# Reshaping a nanobody against a MoaD/ThiS family protein

Our target is a MoaD/ThiS family protein from a Candidatus Bathyarchaeota archaeon.

Target sequence: MIMRVLFKFYGNLMNYFGEKASIEVEEGVTVQEALMKLKLVDGTPAYASIFVNTHLQMFIVFVSGKHADLNTRLKGENVEVTVLPPIMGG

Starting nanobody, numbered sequentially along the chain: EVQLVESGGGLVQPGGSLRLSCTASGMIHLIIAMGWYRQAPGNQRELAATILSEDYLKYADSVKGRFTISRDKNTVYLQMNSLKPEDTAVYYCHLRAILEDDRLVDYWGQGTQVTVSS

This is the structural model for those sequences.
Amino acid sequence: MIMRVLFKFYGNLMNYFGEKASIEVEEGVTVQEALMKLKLVDGTPAYASIFVNTHLQMFIVFVSGKHADLNTRLKGENVEVTVLPPIMGG
Amino acid sequence: EVQLVESGGGLVQPGGSLRLSCTASGMIHLIIAMGWYRQAPGNQRELAATILSEDYLKYADSVKGRFTISRDKNTVYLQMNSLKPEDTAVYYCHLRAILEDDRLVDYWGQGTQVTVSS
């Protein structure tokens, strides 16, 4: 089944991804798999971006308002994924 | 628009315990993290503990095993056990949240003094 994922980006991530991005993916893909299918605002595919590949593990992810991670599998017809920069330890 | 109400500080002897609490209120859409930072005189503010979820907690090395952070909805708690004079500081509640108008913001409490002295 094809599902729609709306990504919302905050902080310095907006410079790379924009404020929002929408993509259609197969139900059951992980957050990481869906994220890597995006195209950045400069035209670079996310999977080919040095920035994304270097920093991905530092992203904080919420799925439909609940704290999640890159390995969380997405389900349903429409889902919202919020992606934030890391919270620094001081 | 958002308020942080802190309580629980005070004076305690070495080896004692205190429990801090902080409640967030206002037009909050999503709480990303709540936690506690501390600042002793002459030092920079440093993280003591922060919590995003039951499975995502972070502690400063200097407090691990002695401090326990927990959160119930909009209220974060810091249980501080086995307190040492080195824990003396002003403790600031920290909130990172997405507001109802979709802004990502950081809020800080006014601070509560914790003093560990003989």

Every structure and binding outcome we discuss is a computed prediction rather than a measurement.

## Ser53Thr and Asp102Glu

We begin with Ser53Thr in the binder's CDR2 and Asp102Glu in CDR3, and get a large predicted loss. Thr53 still rests against target His67 but lacks serine's hydrogen bond to it. The longer Glu102 keeps the salt bridge to target Lys8 and adds one to target Lys20, so an extra charge pair is no guarantee of progress. The starting design remains the current lead.

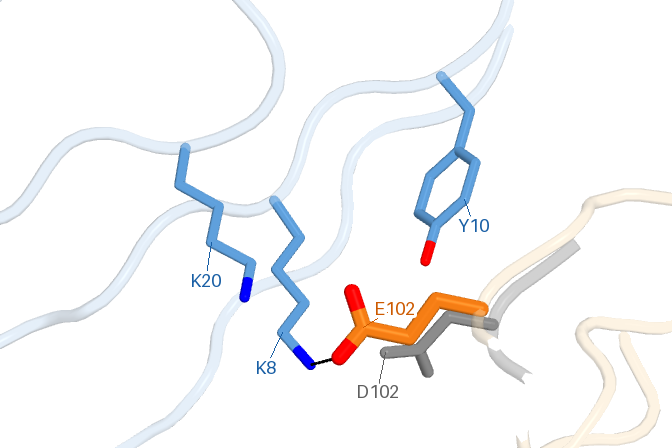
Asp102Glu beside target Lys8, Tyr10 and Lys20, with the old side chain gray, the new one orange and target residues blue. Dashes in these pictures mark polar contacts in a single prediction; only those that persist from model to model count as bonds in the text.

## Arg96Tyr and Arg103Lys

Two CDR3 replacements, Arg96Tyr and Arg103Lys, bring a predicted gain. Tyr96 lies against target Ile87, as arginine did, and an aromatic ring plausibly suits that hydrophobic neighbor better. Position 103 has no lasting target contact either way, though we cannot exclude a contribution.

Elsewhere, binder His29 gains a hydrogen bond to target Glu80, while binder Tyr37 loses its bond to the backbone of target Met88. We carry both replacements forward.

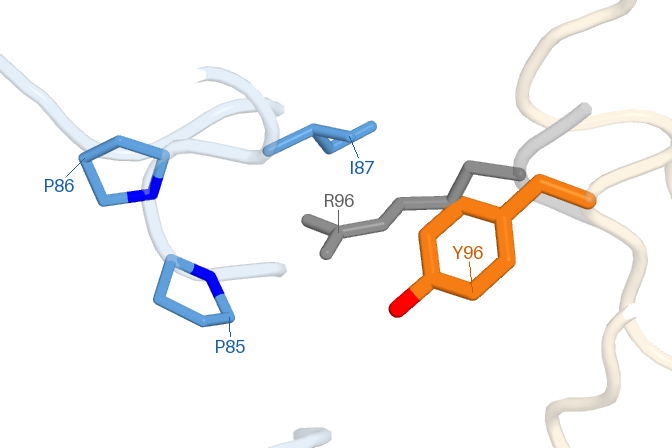
Arg96Tyr beside target Pro85, Pro86 and Ile87.

## Ile98Phe and Leu104Val

Staying in CDR3, Ile98Phe with Leu104Val produces a large predicted loss. In the current lead, both residues lean on target Tyr10, and Leu104 also meets target Leu84. Enlarging one and shortening the other may spoil that fit, but the variant cannot be placed reliably, so we have no new contacts to inspect.

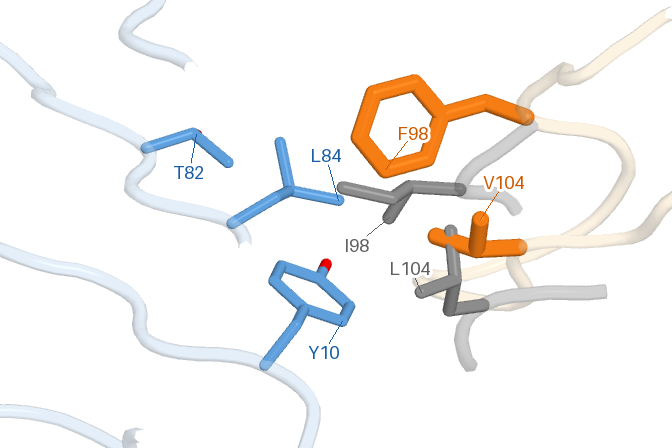
Ile98Phe and Leu104Val near target Tyr10, Thr82 and Leu84.

## Ser53Trp and Leu57Glu

In CDR2, Ser53Trp and Leu57Glu give a large predicted loss. Tryptophan trades the hydrogen bond to target His67 for broad packing across target Ile60, Phe62, His67 and Ile87, while position 57 stays unengaged. The nanobody shifts, and its Tyr56 loses contact with target His67. The bulky ring may be making room at its neighbors' expense.

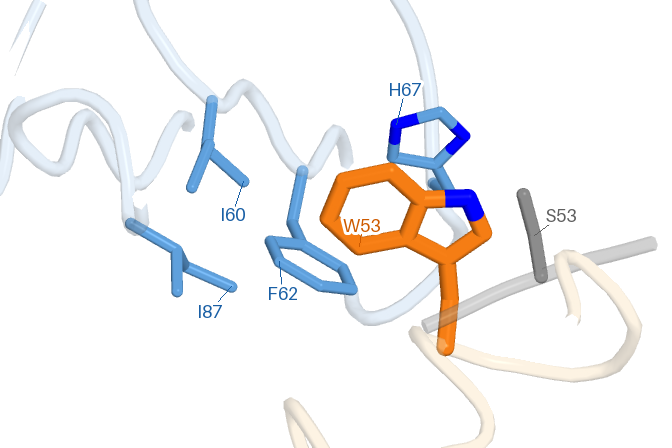
Ser53Trp among target Ile60, Phe62, His67 and Ile87.

## Leu52Lys, Tyr56Met and Asp102Phe

This step combines Leu52Lys, Tyr56Met and Asp102Phe, and the predicted loss is large. Beforehand, Leu52 covers target Ile60 and Ile87, and Tyr56 meets target Ile60 and His67. Asp102 forms salt bridges with target Lys8 and Lys20, which phenylalanine cannot do. No dependable arrangement emerges for the variant, and we cannot divide the blame.

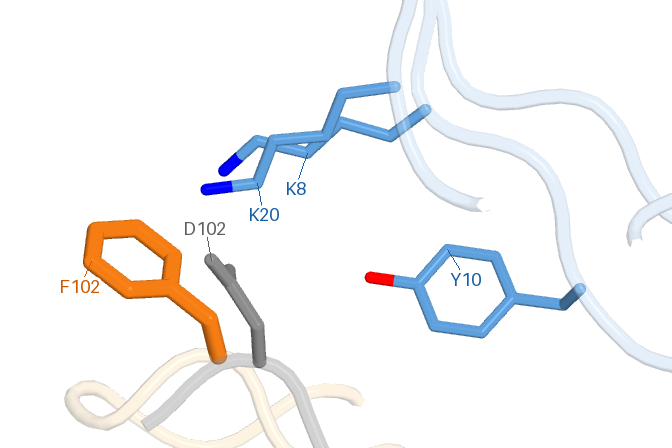
Asp102Phe, laid onto the earlier design's pose, near target Lys8, Tyr10 and Lys20.

## His29Ser and Leu30Met

Moving to CDR1, His29Ser and Leu30Met yield a predicted loss. The short serine gives up histidine's hydrogen bond to target Glu80. Methionine keeps leucine's contacts with target Phe62 and Thr82, but not Gly65. The binder also moves, gaining some contacts while its Asp102 loses bonds to target Tyr10 and Lys20.

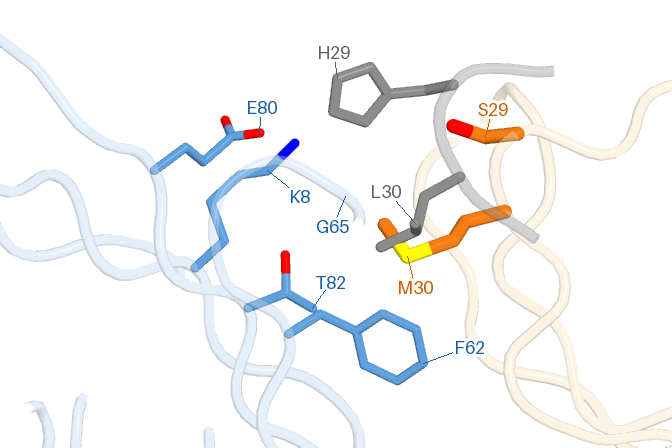
His29Ser and Leu30Met with target Phe62, Gly65, Glu80 and Thr82.

## Leu57Val and Lys58Val

With Leu57Val and Lys58Val in CDR2, we see a predicted loss. Leu57 has no steady partner, Lys58 only grazes target Gly89, and neither valine engages the target. The contacts do little to explain this result, and we keep the current lead.

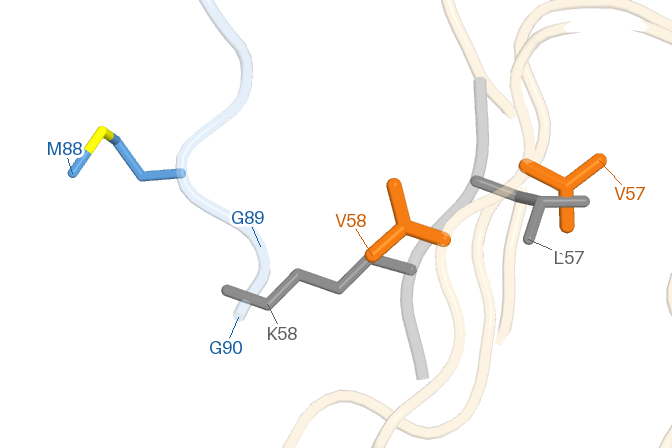
Leu57Val and Lys58Val near target Met88, Gly89 and Gly90.

## Leu99Asp and Val105Gln

Back in CDR3, Leu99Asp and Val105Gln deliver a predicted gain. Neither position holds a target contact before or after, although binder Leu52 now reaches target Met88. Polar side chains may suit these sites outside the interface and influence the loop indirectly, but that is an inference. Both replacements join the current lead.

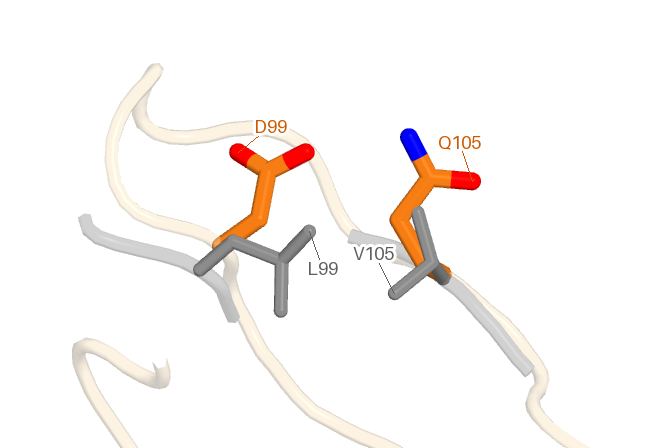
Leu99Asp and Val105Gln, with no target residue close enough to draw.

## Leu52Lys, Lys58His and Ile98Glu

Together, Leu52Lys, Lys58His and Ile98Glu cause a large predicted loss. In the current lead, Leu52 nestles among target Ile60, Phe62, Ile87 and Met88, Lys58 touches target Met88, and Ile98 rests on target Tyr10. Putting charges into these hydrophobic contacts may be costly, but the variant's placement is too uncertain to tell.

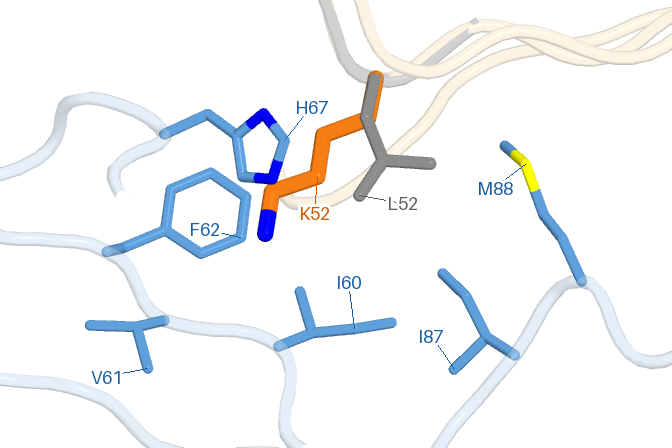
Leu52Lys, laid onto the earlier design's pose, near target Ile60, Phe62, Ile87 and Met88.

## Leu52Lys and Leu57Lys

Pairing Leu52Lys with Leu57Lys gives a large predicted loss. Lys52 retains target Ile60 and Ile87 and picks up His67, but lets go of Phe62 and Met88. Position 57 loses its faint touch on target Met88. As the binder shifts, its Tyr37 regains the bond to that residue's backbone, while its His29 parts from target Glu80. Lys52 shows no hydrogen bond or salt bridge to the target, so its charge may go uncompensated.

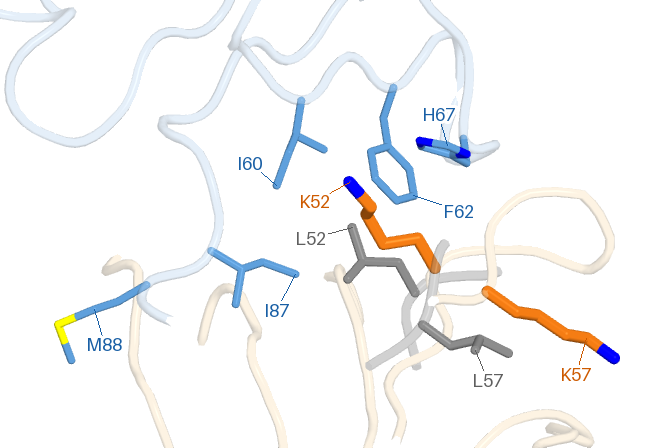
Leu52Lys and Leu57Lys with target Ile60, Phe62, His67, Ile87 and Met88.

## Leu52Lys, Ser53Gly and Leu57Lys

Now take Leu52Lys, Ser53Gly and Leu57Lys, and we have a predicted gain. In a shifted pose, Lys52 lies along target Ile60 and His67 and hydrogen bonds to the backbone of Gly90, the target's last residue. Gly53 gives up serine's hydrogen bond and only brushes target Phe62 and His67, while Lys57 has no steady partner. The binder's CDR1 loses contacts, but its framework residues Tyr37 and Leu47 engage target Met88 and Gly89.

Notice that only Ser53Gly separates this variant from the previous one, so glycine makes the difference in this setting. It may provide the room or flexibility that lets Lys52 reach a polar partner. All three replacements enter the current lead.

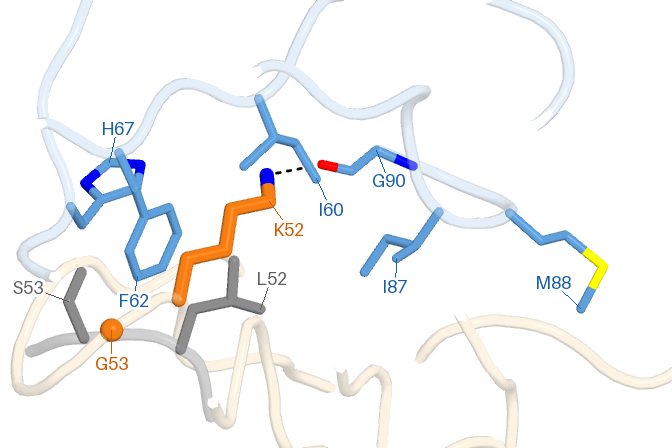
Leu52Lys and Ser53Gly with target Ile60, Phe62, His67 and Gly90.

## Lys52Arg, Tyr96Phe and Asp102Thr

For Lys52Arg, Tyr96Phe and Asp102Thr, the result is a large predicted loss. Arg52 keeps lysine's packing but misses the bond to target Gly90. Phe96, lacking the hydroxyl, loses tyrosine's bond to the backbone of target Pro85, along with its contact with target Ile60. Thr102 drops the salt bridge to target Lys8 and the hydrogen bond to target Tyr10. Each replacement removes a polar link, and any could contribute.

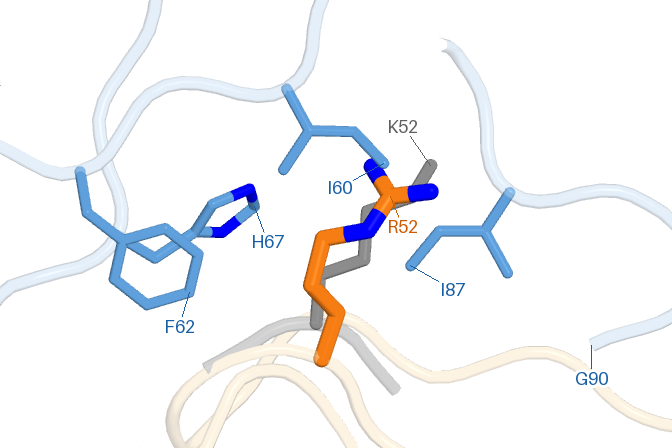
Lys52Arg near target Ile60, His67, Ile87 and Gly90.

## Ile32Leu and Asp102Glu

Next come Ile32Leu in CDR1 and Asp102Glu, with a large predicted loss. Ile32 normally sits on target Ile60, Phe62 and Leu84, and Asp102 bonds to target Lys8 and Tyr10. The variant yields no trustworthy complex. Since both replacements preserve chemical character, branching or length may matter here.

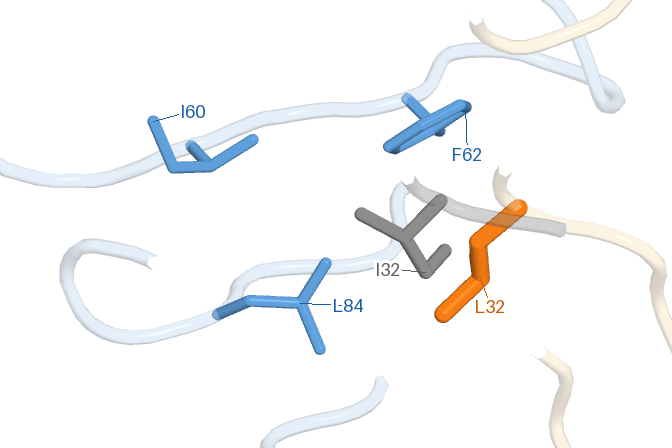
Ile32Leu beside target Ile60, Phe62 and Leu84.

## Lys52His and Asp102Leu

Lys52His and Asp102Leu also end in a large predicted loss. Histidine is probably too short to copy lysine's bond to target Gly90, and leucine cannot replace aspartate's salt bridge with target Lys8. We are reasoning from the old contacts alone, because the new binding geometry is unresolved.

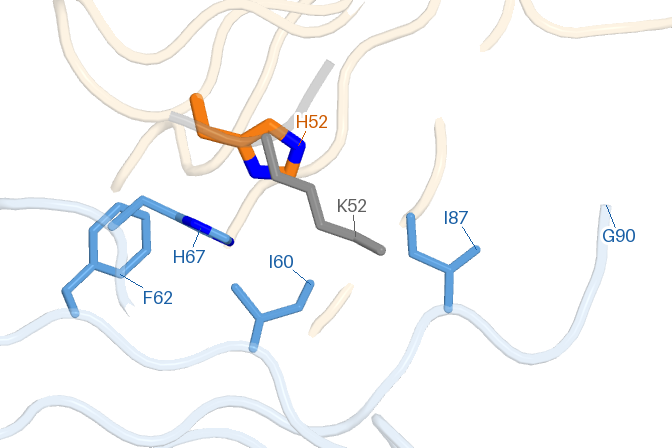
Lys52His near target Ile60, His67, Ile87 and Gly90.

## Leu30Ile and His94Asn

When we make Leu30Ile in CDR1 and His94Asn in CDR3, a large predicted loss follows. Ile30 settles onto target Phe62, Gly65 and Thr82, where leucine only skimmed the first two, and Asn94 loses a light touch on target Ile87. The binder shifts, its Tyr37 losing the bond to target Met88 and its Leu47 leaving target Gly89. Closer contact at position 30 apparently does not repay those losses along the target's tail.

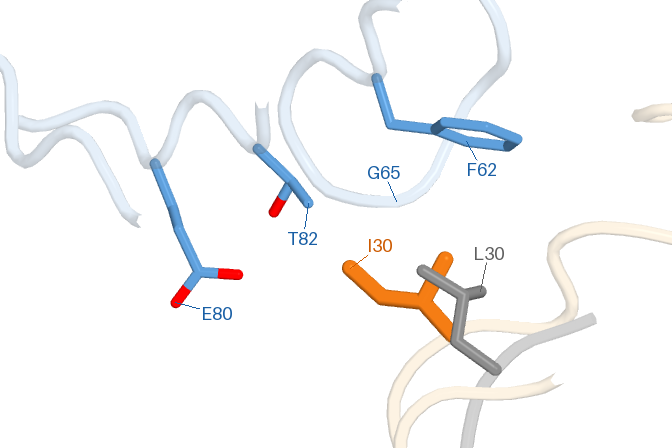
Leu30Ile with target Phe62, Gly65, Glu80 and Thr82.

## Ile32Leu, His94Leu and Leu104Trp

This step brings Ile32Leu, His94Leu and Leu104Trp, and a large predicted loss. Leu32 no longer reaches target Ile60, and Leu94 meets target Met88 instead of brushing Ile87. Trp104 adds target Gly11 and Ile87 but surrenders Leu84. Again, binder Tyr37 loses its hydrogen bond and binder Leu47 its packing on the tail, which suggests that the new contacts displace more useful ones. The current lead stands.

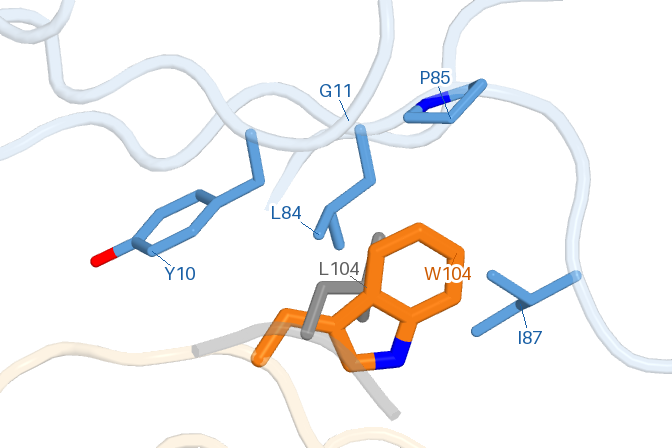
Leu104Trp among target Tyr10, Gly11, Leu84, Pro85 and Ile87.

## The design and what the predictions favor

Our best design carries Leu52Lys, Ser53Gly, Leu57Lys, Arg96Tyr, Leu99Asp, Arg103Lys and Val105Gln. It shows a large predicted gain over the start, with a confidently modelled interface.

Final sequence: EVQLVESGGGLVQPGGSLRLSCTASGMIHLIIAMGWYRQAPGNQRELAATIKGEDYKKYADSVKGRFTISRDKNTVYLQMNSLKPEDTAVYYCHLYAIDEDDKLQDYWGQGTQVTVSS

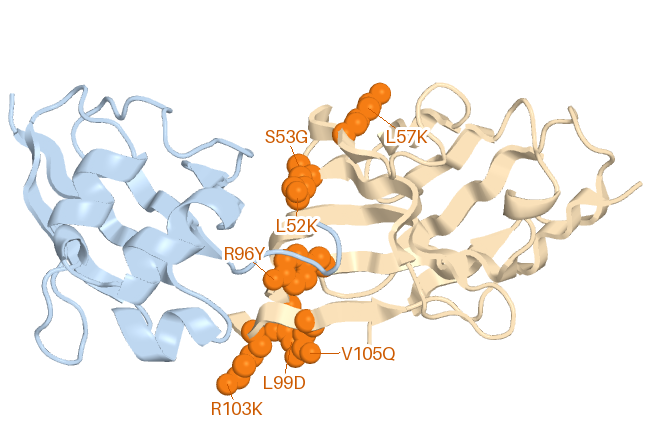
The whole final complex, with the target pale blue, the binder pale orange and side chains that differ from the start as orange spheres.

So what does this target want? The predictions favor medium-sized hydrophobic side chains over its strands and the neighboring loop: binder Ile32 on target Ile60, Phe62 and Leu84, and binder Ile98 and Leu104 on target Tyr10 and Leu84. Alongside these, the binder's short, acidic Asp102 pairs with target Lys8, and its aromatic Tyr56 rests on target His67.

They also favor hydrogen bond donors along the backbone of the target's tail, with binder Tyr96, Tyr37, Lys58 and Lys52 reaching target Pro85, Met88, Gly89 and Gly90, respectively. Among these variants, Lys52 is favored only with glycine beside it at 53.

The predictions argue against bulky rings at binder positions 53, 98 and 104, against replacing Ile32 or Asp102 even with close relatives, and against adding packing at the cost of the final design's hold on the tail. Those replacements all come in combinations, so each warning is an inference about its part in a shared predicted loss.